Substitutions in a minibinder against epoxyqueuosine reductase QueH

A leucine sits on the outside of a helix in the epoxyqueuosine reductase QueH from Bacillota, a greasy side chain among arginines and lysines. This surface was the target of a 69-residue minibinder. Every structure and outcome here came from a predictive model, and no binding was measured.

Target sequence: MRKNRLYQITRGNTIVENMEPENTGLECKPRLLLHSCCGPCSTSVIEKLMENFDITILYYNPNITEQREYLRRKINQIKAIEFINQISRDKVKMIDDEYCTETYFEYIKGYEDCEEGGARCSKCFSLRLYETARIAKEEKFHIFGTTLTVSPHKSYLKISTIGKNISKKTGVLYLDGNFKKLDGYRRSVELSNKMGLYRQNYCGCEFSKWMDKS

Starting binder: SKEELFEILEGLIDKVIEAQDELDEIAAELEDDDDDDDEEDEERIAEIRRQLNRNFARVNAGIRILLAM

In silico complex, binder last:
Amino acid sequence: MRKNRLYQITRGNTIVENMEPENTGLECKPRLLLHSCCGPCSTSVIEKLMENFDITILYYNPNITEQREYLRRKINQIKAIEFINQISRDKVKMIDDEYCTETYFEYIKGYEDCEEGGARCSKCFSLRLYETARIAKEEKFHIFGTTLTVSPHKSYLKISTIGKNISKKTGVLYLDGNFKKLDGYRRSVELSNKMGLYRQNYCGCEFSKWMDKS
Amino acid sequence: SKEELFEILEGLIDKVIEAQDELDEIAAELEDDDDDDDEEDEERIAEIRRQLNRNFARVNAGIRILLAM
């Protein structure tokens, strides 16, 4: 009988059961590169992971096509990290990747008219997760992951499939986590309110922007 | 200090927000005015866009400094 796990560590589609230091060559917590789309979503995920991982947040969101929104989210990601670091023994770090919306537009070319949550969004997840794995390999992180699965509006299964496929292609271990579990979304809202974080009302791309309902 | 840099960055971000809000306001005005495509509005938009891009670059450079501290 399996435990109710928030996450499993995978090499491609294969579950990695043994993360003991001698088997991994690690003397301390494995280094995790964790992609984040926004401060609020990251809060509950960081809280649940930081006992087991040395966390660095990757801020890479070329899909946030409005510069105003991009900066709003980025500064609030930093606020979330600073709040956590004031009360935590271990410190969360951040990598601020380059902002190039042209990369996003080129990647989703031909998918502009897709429904929200469909093929366009799957390509968007893939773009951001692949960059996370690339940097994880380059900067010698042991594992990569994402906060995207905390959102009730984003499919865990789609994101999990994408992350595992990228892990297979790059050789980097993937943190396959369903961060909706254990009240993850509600906890992220609670923490965000305590920290005074800006909460977005759309995913970030102009195709998801339906302002008369927000 | 870190706190001083954070306050400077917040101020620059406010300027980016204000510039973007002004662009949205101009776009709304153009939708209300039939055939109002005069060069004055295009020049005004270009100036606001340049200031926005400059301050956007400054914020990102400052964030890199902040993260290195």

That leucine, target L71, formed a nonpolar strip with I75 and I78, and both binder helices lay against it. Each mutant was compared with the parent sequence, the best binder up to that point. All substitutions were in the binder.

The first mutant was D21->Q + D36->G. D21, in helix 1, formed a salt bridge with target R68, while loop residue D36 had no lasting contact. Relative to the parent sequence, predicted binding deteriorated sharply, and the binder could not be placed reliably. Losing the charge opposite R68 was a plausible cause, though the loop glycine may have contributed.

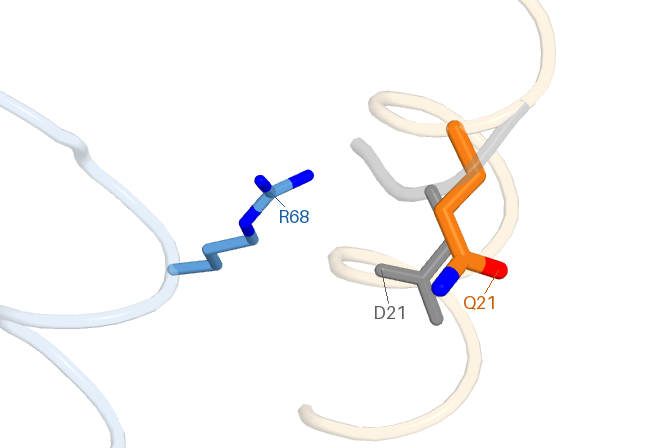
D21->Q beside target R68, with the old side chain gray, the new one orange and target residues blue. Each close-up shows one of several predicted models, with close polar atoms joined by dashes; the description keeps to bonds found in a majority of the models.

E10->T + Q20->N altered helix 1, where E10 paired with target K79 and Q20 rested against target R68. This mutant was predicted to bind far worse and had no dependable docked position. Both replacements were shorter and may have fallen short of their partners.

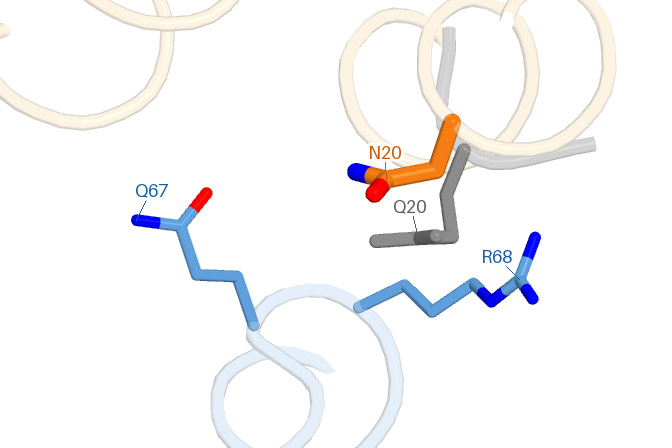
Q20->N with target Q67 and R68.

K2->E + E10->R + D24->L changed the salt-bridge partners of target E82, K79 and R68, respectively; D24 also lay near the like-charged target E66. The combination was a large loss for predicted binding, leaving the complex uncertain. The charge reversals probably turned attraction into repulsion, outweighing any relief near E66.

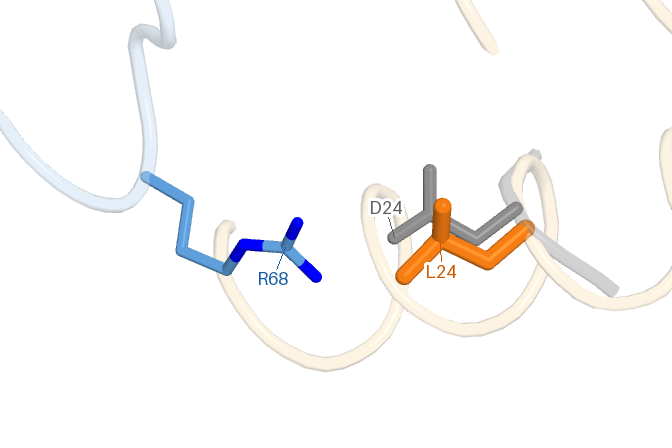
D24->L, laid onto the parent's pose, beside target R68.

In I13->M + N60->E, the old isoleucine touched target L71 and I75, and the helix 2 asparagine hydrogen-bonded to target K74. The modelled grip was about as tight as before, and the parent was retained. M13 reached target R68, R72 and I75, while E60 only grazed target Q67 and L71. Neighboring contacts shifted too, so gains and losses may have cancelled.

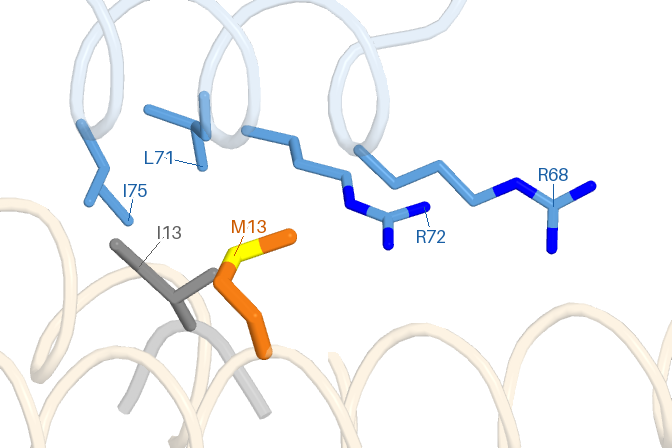
I13->M among target R68, L71, R72 and I75.

F56->M + I63->V changed helix 2, where F56 nestled among target Q67, Y70, L71 and Y99, and I63 met target K74 and I78. Computed binding deteriorated greatly, with no trustworthy arrangement of the chains. Reduced nonpolar packing was a likely reason, but the pair could not show which substitution mattered.

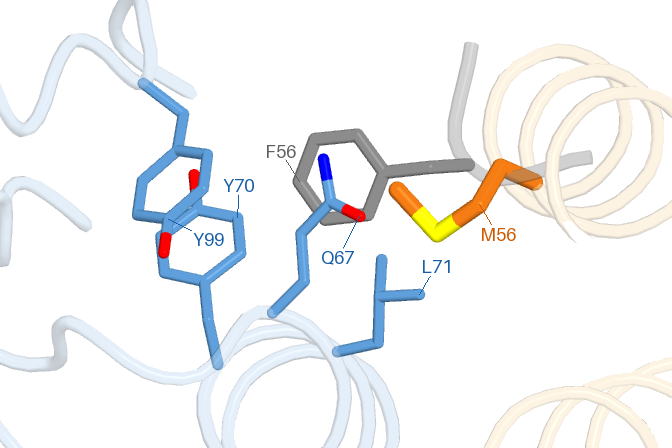
F56->M with target Q67, Y70, L71 and Y99.

K2->Q + N60->R replaced the lysine paired with target E82 and the asparagine bonded to target K74. Next to the parent, this mutant was expected to bind worse. Q2 hydrogen-bonded to E82, R60 merely brushed target Q67, and binder E10 switched from target K79 to R72. Binder D21 also lost its salt bridge. An arginine near the positive K74 may have nudged the binder out of position.

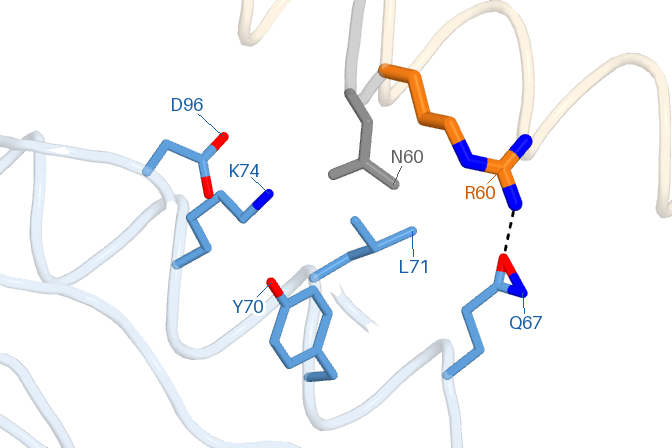
N60->R with target Q67, Y70, L71, K74 and D96.

L52->F + I63->L + L66->D ran along helix 2. L52 lay against target Q67, I63 against target K74 and I78, and L66 against I78 too. Together they were a heavy loss for predicted binding, and the binder's placement became unreliable. A carboxylate beside the nonpolar I78 was one suspect, since burying a charge is costly.

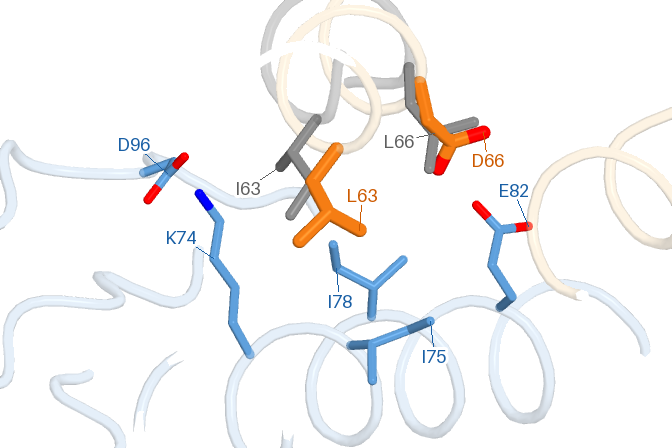
I63->L + L66->D with target K74, I75, I78, E82 and D96.

In D14->E + D34->G + R64->K, only R64 had a steady partner, target D96, held by a salt bridge and a hydrogen bond to its backbone. The predicted grip was tighter, and this mutant became the parent sequence. K64 made the same interactions, while E14 in helix 1 and G34 in the loop stayed free of lasting contacts. The contacts therefore did not explain the gain.

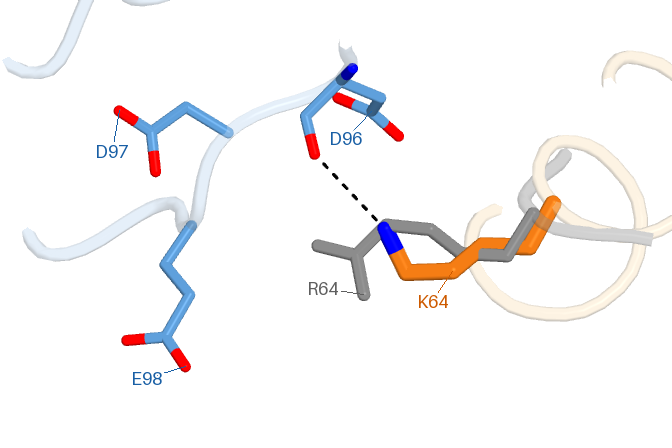
R64->K beside target D96, D97 and E98.

R49->P + F56->H replaced an arginine now hydrogen-bonded to target Q67 and the ring lying against target Q67, Y70, L71 and Y99. Predicted binding deteriorated severely, and no reliable complex emerged. Proline could have disrupted helix 2, and the polar histidine may have suited this patch poorly.

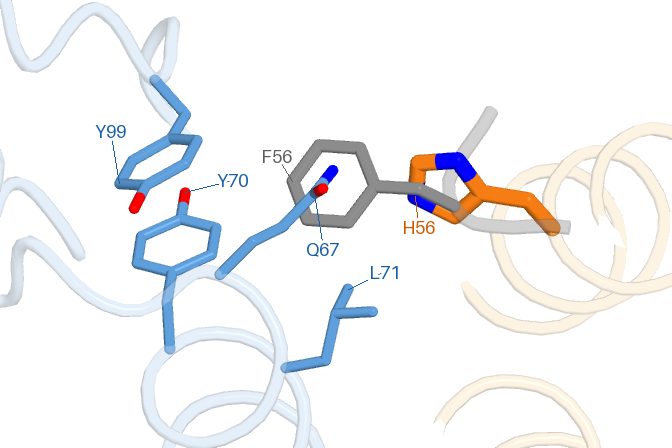
F56->H with target Q67, Y70, L71 and Y99.

F56->M then came alone, changing that same ring beside the target tyrosines. The mutant was computed to bind far worse than the parent. M56 kept target Q67 and L71 but lost Y70 and Y99, while binder V16 and N60 let go of target L71 and K74, respectively. A broad, rigid ring apparently spanned this patch as a flexible chain could not.

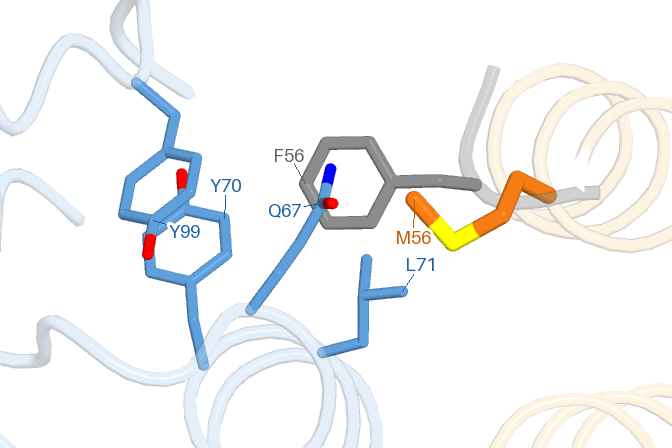
The single substitution F56->M among target Q67, Y70, L71 and Y99.

D32->E + A57->G + K64->R changed two helical residues without steady contacts and the lysine holding target D96. This was a loss for modelled binding. R64 only skimmed target D96 and E98. Because arginine had engaged D96 in the starting binder, a helix loosened by glycine may have shared the blame.

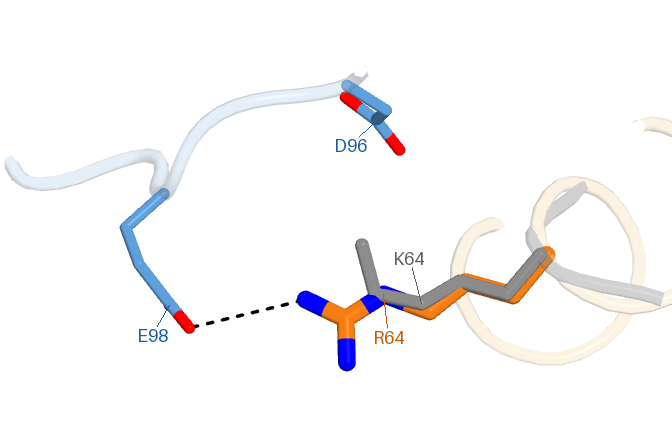
K64->R beside target D96 and E98.

Q20->M replaced the glutamine resting against target R68. The predicted grip was looser than before. M20 touched target Q67 as well as R68, but binder E10, I13 and F56 lost target K79, L71 and Y70, respectively. The local gain seemingly came at the expense of the overall fit.

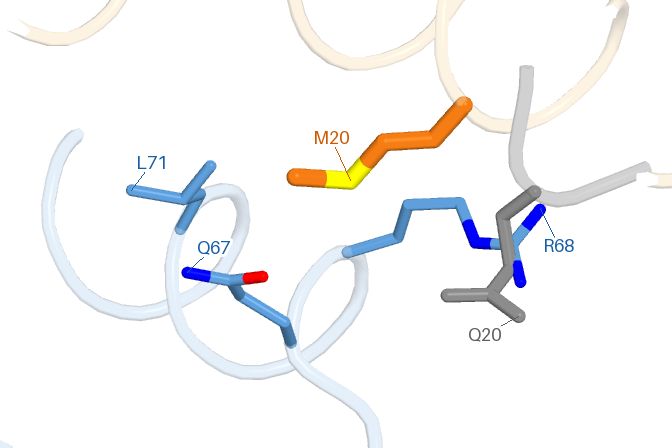
Q20->M with target Q67, R68 and L71.

L67->F changed a leucine near the end of helix 2 that touched M94 on a target strand. Predicted binding deteriorated steeply, and the model could not settle on a placement. The larger, stiffer ring probably fitted poorly where leucine had sat.

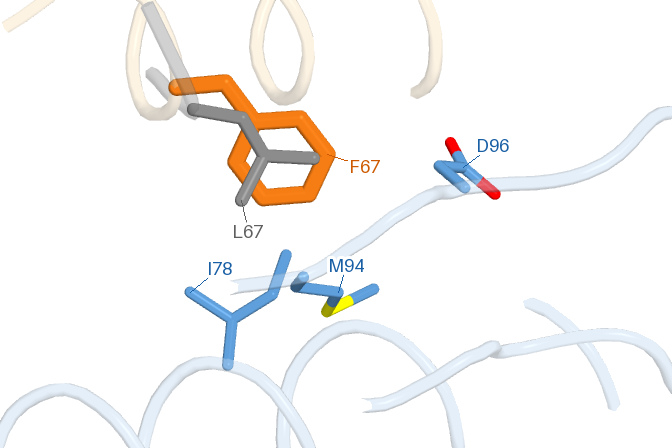
L67->F with target I78, M94 and D96.

F6->M + I63->V involved both helices. F6 by then touched target I75, I78, K79 and E82, and I63 touched target K74 and I78. This mutant was predicted to bind better and became the parent sequence. M6 kept I75, I78 and K79, while V63 met I78 and target D96. Less bulk around I78 may have eased the fit, though neither substitution was tested alone. The result also suggested that F56->M had driven the loss in its earlier pairing with I63->V.

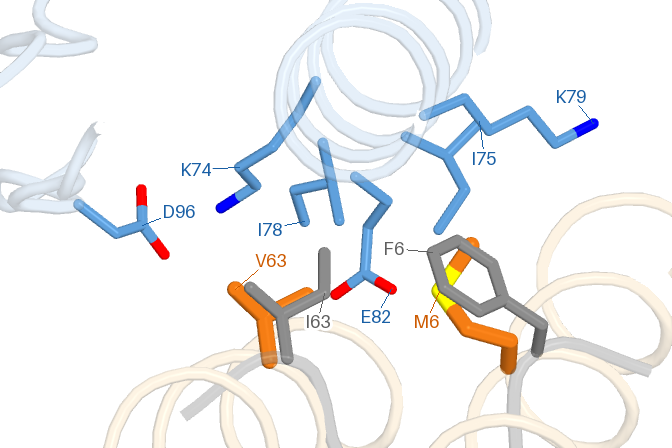
F6->M + I63->V with target K74, I75, I78, K79, E82 and D96.

E10->F + L67->Y replaced the partners of target K79 and M94. The pair was a loss for predicted binding. F10 lay against target I75, I78 and K79, while binder M6 lost I75 and K79. Y67 touched target I81 and M94 and hydrogen-bonded to target E82. The missing salt bridge and displaced methionine may have outweighed these additions, although tyrosine's hydroxyl perhaps helped it settle where phenylalanine had not.

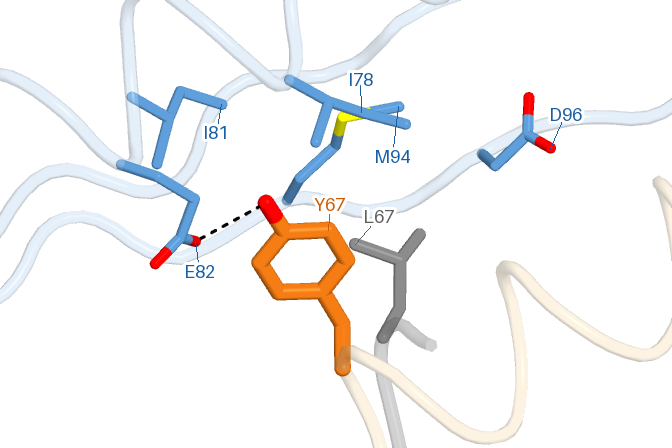
L67->Y with target I78, I81, E82, M94 and D96.

I13->T changed the helix 1 residue lying against target L71 and I75. The computed grip was tighter, and the substitution was carried forward. T13 kept both partners, and binder I17 gained target R72. Threonine is branched like isoleucine but smaller, which may have let the helix sit closer.

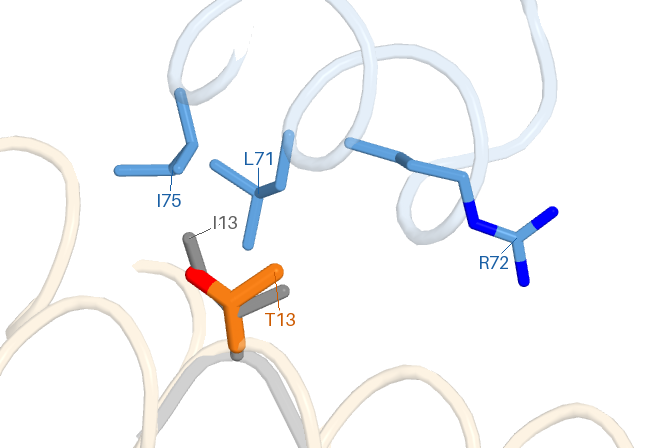
I13->T with target L71, R72 and I75.

In R54->M + F56->M + K64->R, R54 had no steady partner, F56 occupied the patch by target Y70 and Y99, and K64 held target D96. Predicted binding deteriorated greatly. M56 retained only target L71, and neither M54 nor R64 made lasting contact. Binder L52 and N53 lost target Q67, although the start of helix 1 gained contacts. Removing the ring probably helped unseat helix 2, consistent with F56->M alone.

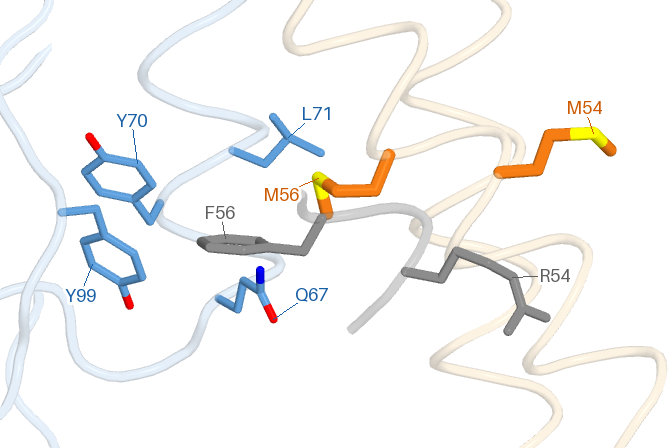
R54->M + F56->M with target Q67, Y70, L71 and Y99.

The best design carried F6->M + I13->T + D14->E + D34->G + I63->V + R64->K. It was predicted to bind far better than the starting binder, with a confidently modelled interface.

Final binder: SKEELMEILEGLTEKVIEAQDELDEIAAELEDDGDDDDEEDEERIAEIRRQLNRNFARVNAGVKILLAM

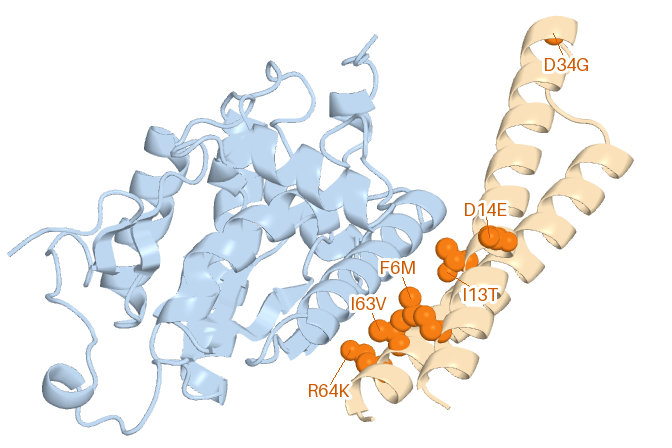
The final complex, with the target pale blue, the binder pale orange and side chains that differ from the start as orange spheres.

The predictions favored a binder with phenylalanine at 56, against target Q67, Y70, L71 and Y99, and leucine at 67, against target M94. Along the target's nonpolar strip they favored modest bulk: threonine at binder position 13 and, as a pair, methionine at 6 and valine at 63. Glutamine was preferred to methionine at 20, beside target R68. On less direct evidence, they favored complementary charges around the strip, with acids at binder 10, 21 and 24 facing target K79 and R68, and lysine at 64 facing target D96. The clearest things to avoid were methionine at 56 and phenylalanine at 67. Reversed charges, an acid beside target I78, and proline or glycine within helix 2 also accompanied weaker predicted binding, though each was seen only alongside other substitutions.